Q: The target is a CSD domain-containing protein, with this sequence: MSTGKVKFFNQTKGFGFIIEDESNTEYFVHSTGLIDNIDEGDSVEFELVEGRKGMIAGEVKKVS

The starting binder is this antibody Fv: VH: QVQLVESGGGVVQPGRSLRLSCAASGFTFSKYGMHWVRQAPGKGLEWVAVIRSRKNKKYSVDSVKGRFTISRDNSKNTLFLQMNSLRAEDTAVYYCAKDLDPYYPGLGMDVWGQGTTVTVSS VL: QSVLTQPPSVSAAPGQKVTISCSGSSSNLRYMAVSWYQQLPGTAPKLLIYDNDERPSGIPDRFSGSKSGTSTTLGITGLQTGDEADYYCGTLENRTRHWVFGGGTKLTVL

Backbone model:
Amino acid sequence: MSTGKVKFFNQTKGFGFIIEDESNTEYFVHSTGLIDNIDEGDSVEFELVEGRKGMIAGEVKKVS
Amino acid sequence: QVQLVESGGGVVQPGRSLRLSCAASGFTFSKYGMHWVRQAPGKGLEWVAVIRSRKNKKYSVDSVKGRFTISRDNSKNTLFLQMNSLRAEDTAVYYCAKDLDPYYPGLGMDVWGQGTTVTVSS
Amino acid sequence: QSVLTQPPSVSAAPGQKVTISCSGSSSNLRYMAVSWYQQLPGTAPKLLIYDNDERPSGIPDRFSGSKSGTSTTLGITGLQTGDEADYYCGTLENRTRHWVFGGGTKLTVL
């Protein structure tokens, strides 16, 4: 379980990035990994899941 | 060549059970989510259930919850649908379908089987 | 719960263009990836478009997809009689993780 803030989410293209709180690492998120709808600045919980080029954000839930 | 072949359909009375199978070939079965989708005569497509590759998570439409169970045997490249307490409204052609992408579970279903027919009638 | 709404039917002449709309609840569809399926009479569905506007290999470029807000559209140009079929949109509903299909659109080429 990880926490972070949404850097951006492009609704038309269906992807964005989340900045993990502790590491400041940016993780890609595809719309198929969203549980809740998210936008820039939202605080989120997420899981790191396997993607094609390494770990990405999945199971993304808004926490505030 | 990617191929999905359903079997196990038939005519049964209400309250009975059937088990559907879907034999898969031509891809690494264990990496992809797999779906059952049904179509009642003259009606549209209705998604029934999915089993994901990640943690074997399962989801199903509310109307079959508690009655139908999706499962897979990765060693035999086979998807199953156990259908219990069958009702007349479960009468449909049942298709198995493969998730398009092993990493993004909602992109769509790129390969479909030919379907197997289930008829539930007294 | 999201419902995907499609017109029940559309028609156009051979060689013309047609569009088929797919609309959902405003909040869910805006964030979700939509795919489109063709079902020729008596056959299994076939994927035409995924991730809103991507074409799988083997799908001719006269089929296109687009998404704006809570609405997506399948476009078909250069209509052929072989395009007569039912067309479905589908998406993964984010909260429930259930897949959902639209009600389908019958395309008549005449």
């Amino acid at each position: 379980m990880s926490t972070g803030k949404v850097k951006f989410f492009n609704q038309t293209k269906g992807f964005g990035f989340i900045i993990e709180d502790e590491s400041n690492t940016e993780y890609f998120v595809h719309s198929t990994g969203l549980i809740d709808n998210i936008d820039e600045g939202d605080s989120v919980e997420f899981e790191l899941v396997e993607g094609r080029k390494g770990m990405i954000a999945g199971e993304v839930k808004k926490v505030s | 060549q990617v191929q999905l072949v359903e079997s196990g359909g038939g005519v049964v009375q209400p309250g009975r059970s059937l088990r559907l199978s879907c034999a898969a070939s031509g891809f690494t079965f264990s990496k992809y989510g797999m779906h059952w989708v049904r179509q009642a005569p003259g009606k549209g497509l209705e998604w029934v259930a999915v089993i994901r590759s990640r943690k074997n998570k399962k989801y199903s439409v509310d109307s079959v919850k508690g009655r139908f169970t999706i499962s897979r045997d990765n060693s035999k490249n086979t998807l199953f649908l156990q259908m219990n307490s069958l009702r007349a409204e479960d009468t449909a052609v049942y298709y198995c379908a493969k998730d398009l992408d092993p990493y993004y579970p909602g992109l769509g279903m790129d390969v479909w089987g030919q379907g197997t027919t289930v008829t539930v009638s007294s | 719960q999201s419902v995907l709404t499609q017109p029940p039917s559309v028609s156009a002449a051979p060689g013309q263009k047609v569009t088929i709309s797919c609309s959902g609840s405003s909040s869910n569809l805006r964030y979700m990836a939509v795919s489109w399926y063709q079902q020729l009479p008596g056959t299994a569905p076939k994927l035409l478009i995924y991730d809103n506007d991507e074409r799988p290999s083997g799908i001719p470029d006269r089929f296109s997809g687009s998404k704006s807000g809570t609405s997506t559209t399948l476009g078909i140009t250069g209509l052929q009689t072989g395009d007569e079929a039912d067309y479905y949109c589908g998406t993964l509903e984010n909260r429930t993780r259930h897949w959902v299909f639209g009600g389908g659109t019958k395309l008549t080429v005449l």

A: All structures and binding outcomes here are computed predictions, not laboratory measurements.

Q: With each chain numbered sequentially, the first trial puts arginine in place of VH Tyr104 and glutamine in place of VL Arg97. The tyrosine, in CDR-H3, rests against target Phe28, His30 and Ile56. Arg97, in CDR-L3, touches target Ile35 and hydrogen-bonds to the backbone of Thr32 and Leu34. What happens?

A: The design is predicted to bind far worse, so the start remains the parent, the design that further substitutions build on. No reliable bound arrangement emerges, leaving no contacts to explain the loss or assign it to either substitution.

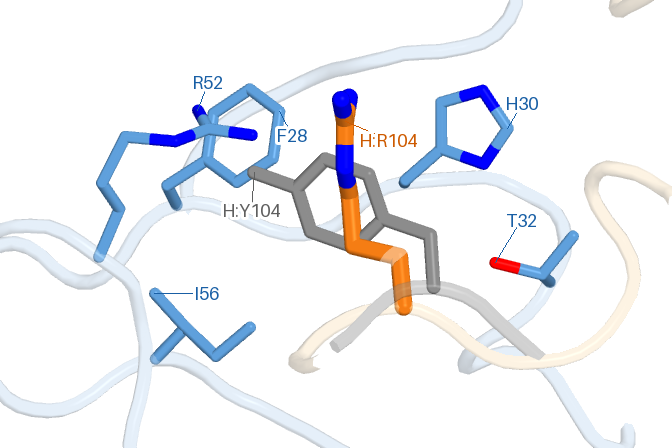
Arginine (orange) in place of VH Tyr104 (gray), with target Phe28, His30, Thr32, Arg52 and Ile56 in blue. Throughout, dashed lines are the polar contacts of just the one model drawn; the description keeps to bonds found in a majority of the models.

Q: What about arginine in place of VL Met32, a CDR-L1 residue that just grazes target Ser31?

A: That is computed to be favorable, and it becomes the parent. Arginine also only grazes Ser31, so the contacts do not explain the gain. A polar side chain may simply suit these surroundings better.

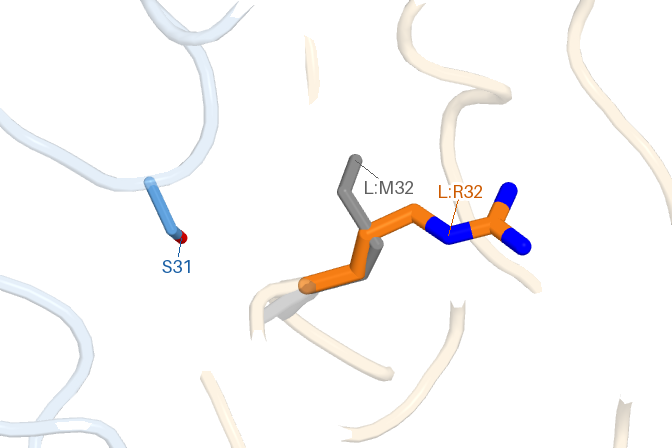
Arginine in place of VL Met32, beside target Ser31.

Q: In the same loop, VL Arg30 lies against target Gln11. How does lysine in its place fare?

A: Predicted binding is about the same, and the parent keeps arginine. Lysine also lies against Gln11, suggesting that either long, positive side chain can serve.

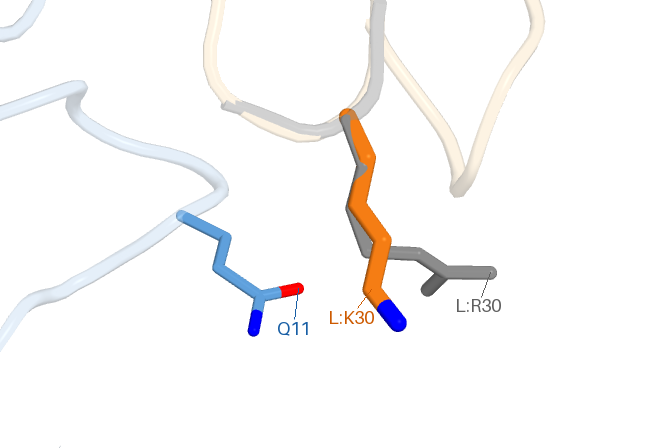
Lysine in place of VL Arg30, beside target Gln11.

Q: Next come histidine in place of VH Arg54 and tyrosine in place of VH Gly106. Arg54, in CDR-H2, forms a salt bridge with target Glu47 and touches Val49, while Gly106, in CDR-H3, skims target Thr32. What is the result?

A: The pair is predicted to bind worse and is dropped. Histidine hydrogen-bonds to Glu47 but leaves Val49, and tyrosine only skims Thr32. VH Leu107 loses target His30. New salt bridges, from VH Arg52 to target Glu59 and from VH Lys55 and Lys57 to Glu47, apparently fail to compensate. Either substitution could be responsible.

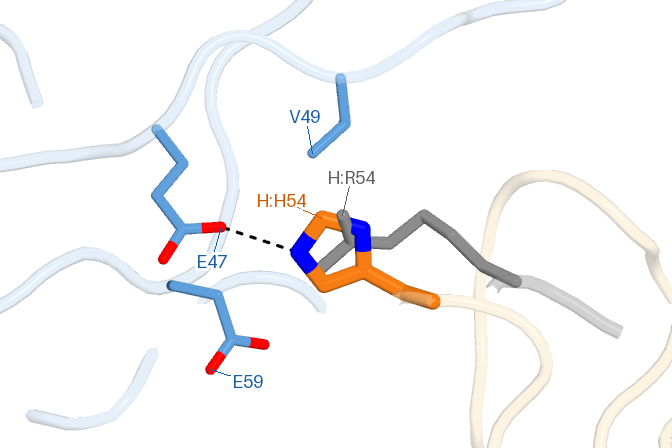
Histidine in place of VH Arg54, with target Glu47, Val49 and Glu59.

Q: VL Tyr31, in CDR-L1, nestles against target Phe9, Gln11, Asn37 and Asp39, hydrogen-bonding to Gln11 and Asp39. What does lysine in its place do?

A: It is computed to be highly unfavorable, so tyrosine stays. The binder can no longer be placed on the target with confidence. A flexible, charged chain probably cannot replace a broad ring with a hydrogen-bonding hydroxyl.

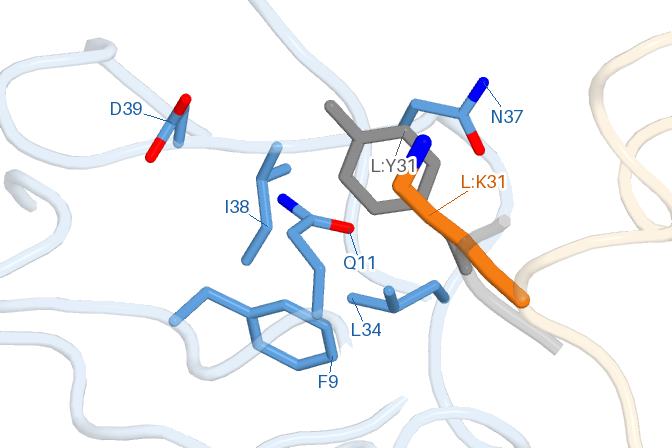
Lysine in place of VL Tyr31, with target residues including Phe9, Gln11, Asn37 and Asp39.

Q: And glutamine in place of VH Tyr104, the ring against target Phe28, His30 and Ile56?

A: The substitution is computed to be roughly neutral and is not kept. Glutamine retains only His30, and VL Asn94 loses its hydrogen bond to the backbone of target Ile35. The ring seems less important than its contacts suggest.

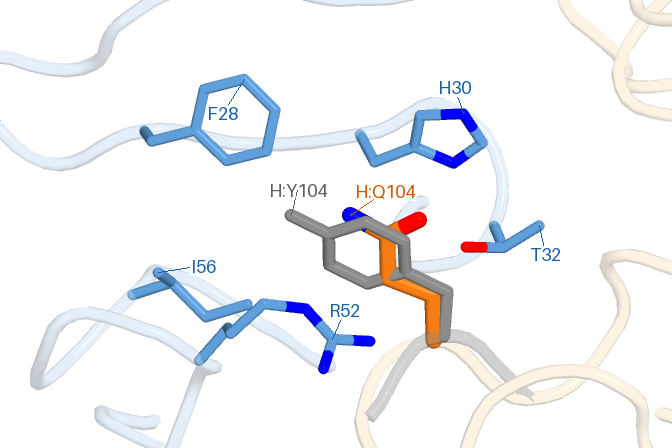
Glutamine in place of VH Tyr104, with target residues including Phe28, His30 and Ile56.

Q: What if phenylalanine goes in place of VH Tyr104, facing that same patch?

A: Predicted binding hardly changes, and the parent stands. Phenylalanine preserves the contacts with target Phe28, His30 and Ile56, so the hydroxyl appears to add little.

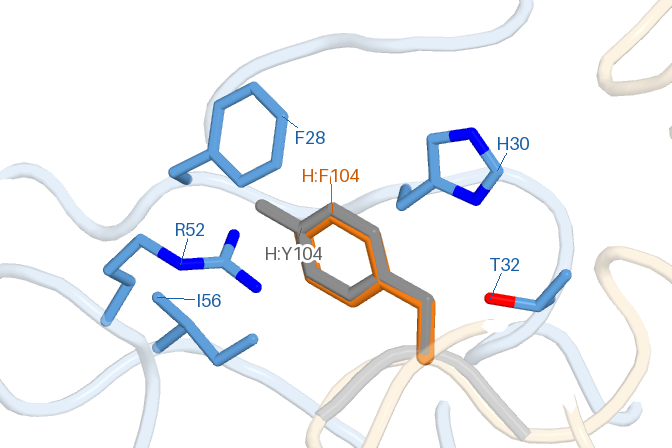
Phenylalanine in place of VH Tyr104, with target residues including Phe28, His30 and Ile56.

Q: VH Gly106 has only a glancing contact with target Thr32. How about arginine in its place?

A: This design is predicted to bind far worse and is set aside. It has no dependable docking arrangement, so the cause is uncertain. Arginine's length or positive charge may be hard to accommodate here.

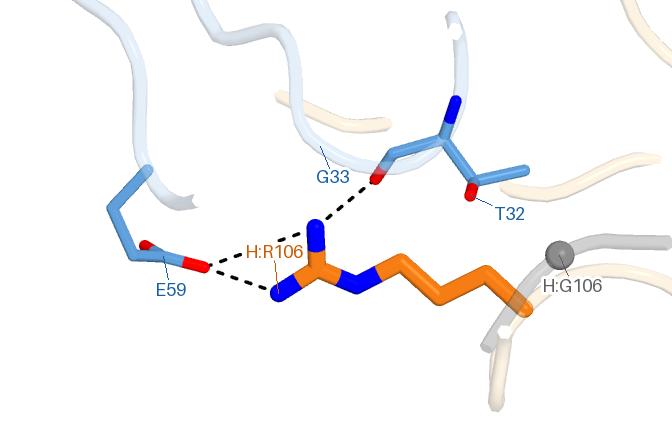
Arginine in place of VH Gly106, with target Thr32, Gly33 and Glu59.

Q: What comes of asparagine in place of VH Arg54, which pairs with target Glu47 and leans on Val49?

A: The change is computed to be unfavorable, and arginine remains. Asparagine makes no lasting contact with the target. Like histidine earlier, it is shorter and lacks a full positive charge, which suggests that reach and charge matter opposite Glu47.

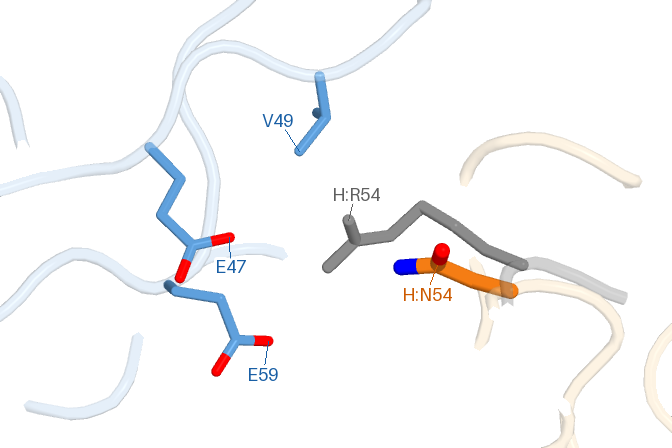
Asparagine in place of VH Arg54, with target Glu47, Val49 and Glu59.

Q: The parent's VL Arg32 just brushes target Ser31. What about histidine in its place?

A: With histidine, the design is predicted to bind worse, so arginine is retained. Histidine finds no stable target contact, VL Tyr31 loses its packing and hydrogen bond with target Asp39, and VH Leu107 leaves target His30. Position 32 may help its neighbors sit well.

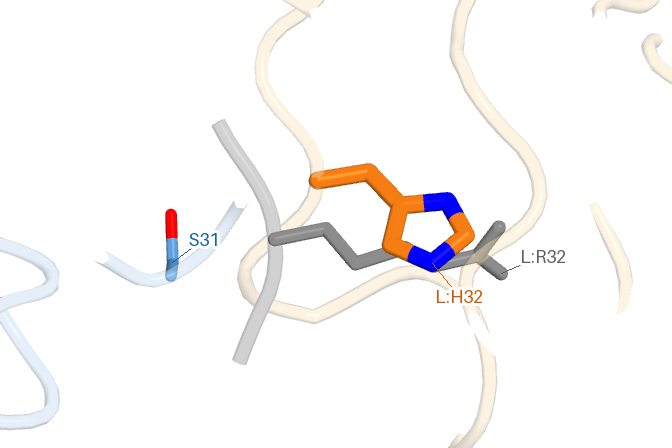
Histidine in place of VL Arg32, with target Ser31.

Q: Now take alanine in place of VH Ser53 with glycine in place of VL Arg95. Ser53, in CDR-H2, has no consistent target contact. Arg95, in CDR-L3, touches target Ile35 and forms a salt bridge with Asp36. How do they fare?

A: Together they are computed to be favorable, and both enter the parent. Glycine gives up the salt bridge, but its backbone hydrogen-bonds to that of Ile35. Alanine, like serine, has no regular target partner.

Elsewhere, VH Tyr104 and Leu107 gain target Thr32 while losing Ile56 and His30, respectively. VL Arg32 settles against target Leu34, and VL Asn94 loses its bond to the Ile35 backbone. Glycine's flexibility may let the main chains meet, though neither substitution can be credited alone.

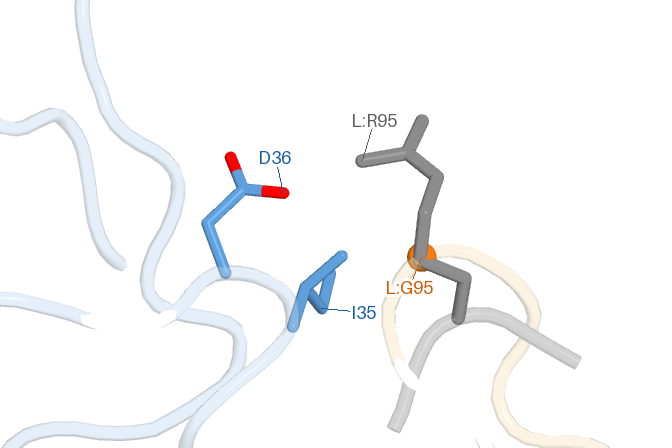
Glycine in place of VL Arg95, with target Ile35 and Asp36.

Q: What happens with glutamine in place of VH Gly106, which still scarcely reaches target Thr32?

A: It is predicted to bind better and is carried forward. Glutamine also scarcely reaches Thr32, so direct contact does not explain the gain. Target Glu59 trades its salt bridge with VL Arg97 for one with VH Arg52, and Arg97 stops touching target Ile35. The benefit may be indirect, with a neutral polar side chain fitting where arginine does not.

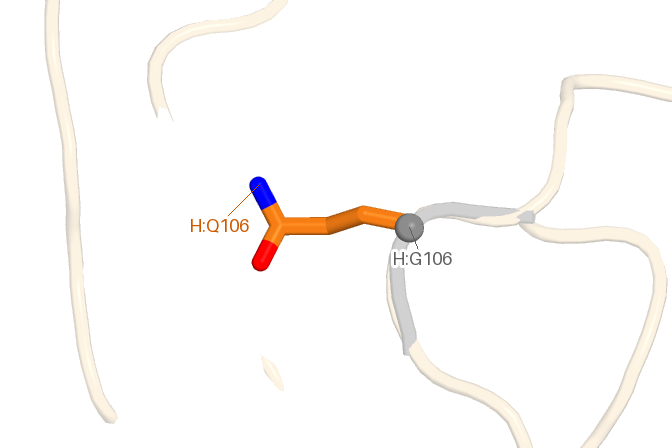
Glutamine in place of VH Gly106, with no target residue close enough to be drawn.

Q: Consider glutamine in place of VH Tyr103 and serine in place of VL Asn52. Tyr103, in CDR-H3, lies along target Glu50, Gly51 and Arg52, while Asn52, in CDR-L2, grazes target Thr12. What follows?

A: The combination is computed to be strongly unfavorable, and neither is kept. Glutamine touches target Gly51, Arg52 and Ile56 and hydrogen-bonds to Arg52's side chain and backbone, but loses Glu50. Serine has no persistent contact. The new hydrogen bonds may be a poor exchange for a flat ring, although serine could share the blame.

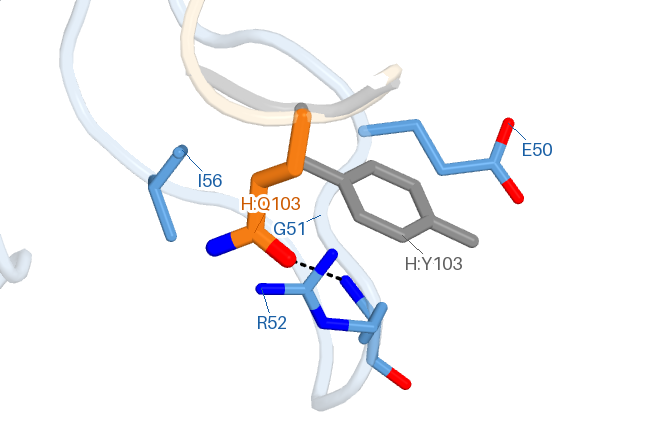
Glutamine in place of VH Tyr103, with target Glu50, Gly51, Arg52 and Ile56.

Q: How about leucine in place of VL Tyr31, with its packing and hydrogen bonds among target Phe9, Gln11, Asn37 and Asp39?

A: The leucine design is predicted to bind worse, so the parent is unchanged. Leucine fits against target Phe9, Gln11, Leu34 and Asn37, but lacks the hydrogen bonds to Gln11 and Asp39. Hydrophobic packing seems to do part of tyrosine's job, which would fit the heavier loss with lysine.

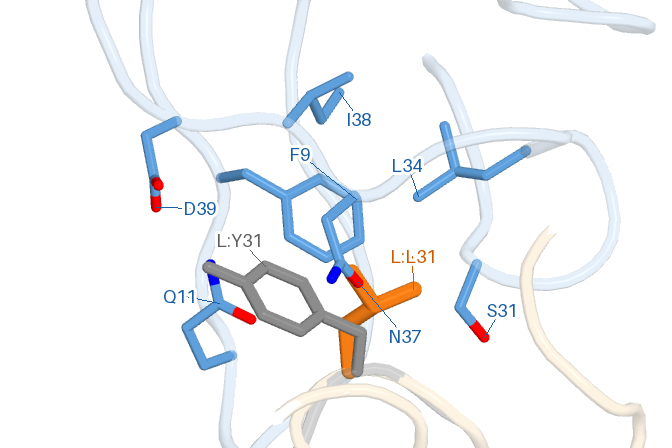
Leucine in place of VL Tyr31, with target residues including Phe9, Gln11, Leu34, Asn37 and Asp39.

Q: VH Asp101, in CDR-H3, forms a salt bridge with target Arg52. What does phenylalanine in its place do?

A: That design is predicted to bind far worse and is discarded. Phenylalanine has no steady hold on the target. VH Tyr104 shifts from target Phe28 and His30 to Val49 and the Glu50 backbone. VH Arg54 gains packing against target Glu47, while VH Lys57 loses a salt bridge with target Glu59. The aspartate's charge pair probably holds the loop in position.

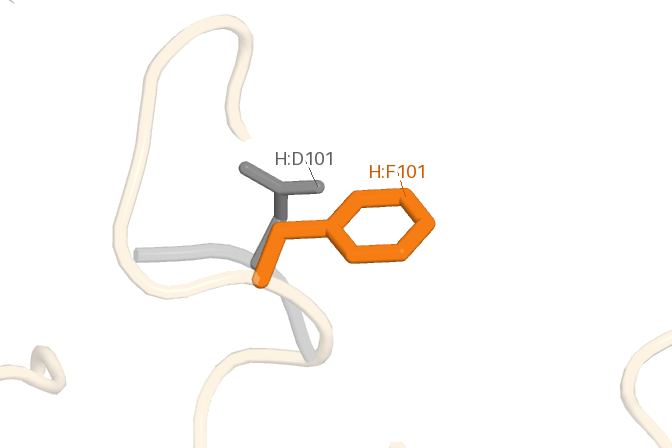
Phenylalanine in place of VH Asp101, with the old binder laid onto the new pose and no target residue close enough to be drawn.

Q: And glutamine in place of VH Asp101, opposite the same target Arg52?

A: It too is computed to be highly unfavorable, so aspartate stays. Glutamine touches Arg52 without a salt bridge. VH Tyr104 again leaves target Phe28 for Val49 and Glu50, and VH Pro105 meets target His30. VH Lys55 and Lys57 lose their bridges to target Glu47 and Glu59. Since both an aromatic and a polar replacement fail, the negative charge is likely what counts.

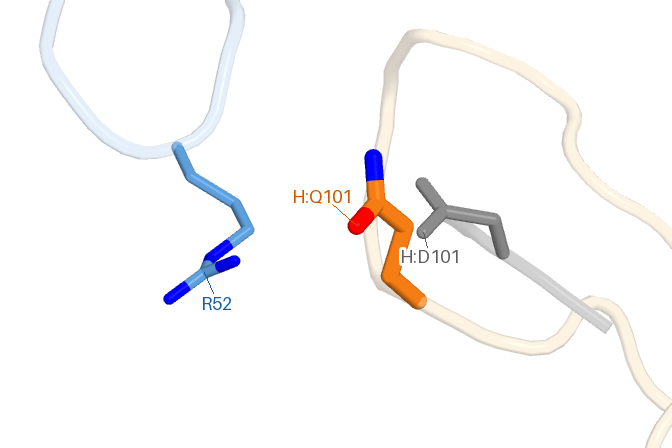
Glutamine in place of VH Asp101, beside target Arg52.

Q: What about methionine in place of VH Tyr103 with leucine in place of VL Gly95? The tyrosine covers target Glu50, Gly51 and Arg52, and the glycine bonds backbone to backbone with target Ile35.

A: This pair is predicted to bind far worse and is not adopted. Methionine keeps Gly51 and Arg52 but loses Glu50. Leucine loses the backbone bond and merely brushes target Ile35 and Asp36.

VL Arg32 exchanges hydrogen bonds to the backbone of target Ser31 and Leu34 for one to Asn37, and VH Lys57 loses its bridge to target Glu59. New packing of VH Tyr104 on target Ile56 and VL Asp51 on target His30 seems insufficient. The missing ring, the missing glycine or both could be the cause.

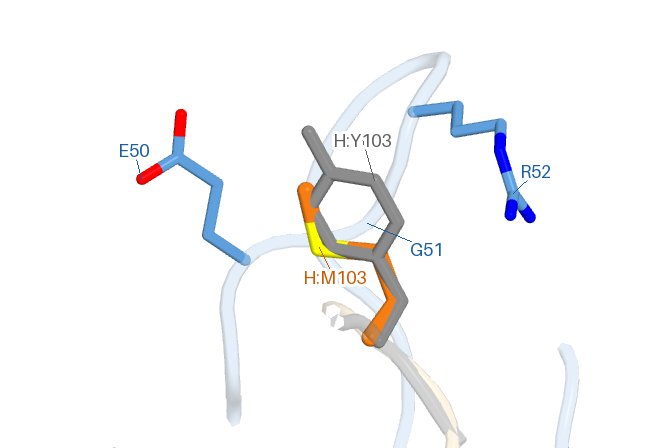
Methionine in place of VH Tyr103, with target Glu50, Gly51 and Arg52.

Q: Which design comes out best overall?

A: The current parent, which is predicted to bind far better than the start. It carries alanine in place of VH Ser53, glutamine in place of VH Gly106, arginine in place of VL Met32 and glycine in place of VL Arg95.

Its sequence is: VH: QVQLVESGGGVVQPGRSLRLSCAASGFTFSKYGMHWVRQAPGKGLEWVAVIRARKNKKYSVDSVKGRFTISRDNSKNTLFLQMNSLRAEDTAVYYCAKDLDPYYPQLGMDVWGQGTTVTVSS VL: QSVLTQPPSVSAAPGQKVTISCSGSSSNLRYRAVSWYQQLPGTAPKLLIYDNDERPSGIPDRFSGSKSGTSTTLGITGLQTGDEADYYCGTLENGTRHWVFGGGTKLTVL

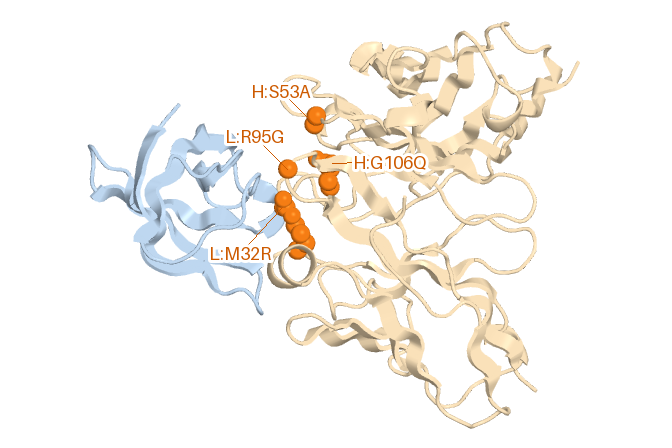
The whole final complex, with the target pale blue, the binder pale orange and the side chains that differ from the start as orange spheres.

Q: So what does this target want from a binder?

A: The predictions favor matched charges: an acid at VH 101 for target Arg52, and a long, positive side chain at VH 54 for target Glu47. VH Arg52, Lys55 and Lys57 add salt bridges across target Glu47 and Glu59. Tyrosine is favored at VL 31, where it both packs and hydrogen-bonds, and probably at VH 103, though that position changes only in pairs.

The target's backbone from Ser31 to Ile35 offers further hydrogen bonds, taken up by VL Arg32, Gly95 and Arg97. Of these, only Arg32 shows a computed benefit on its own, while Gly95 is favored together with VH Ala53. At VH 106 the predictions prefer glutamine, and VH 104 tolerates tyrosine, phenylalanine or glutamine.

They argue against neutralizing VH Asp101, shortening VH Arg54 or VL Arg32, removing the ring at VL 31, and placing arginine at VH 106.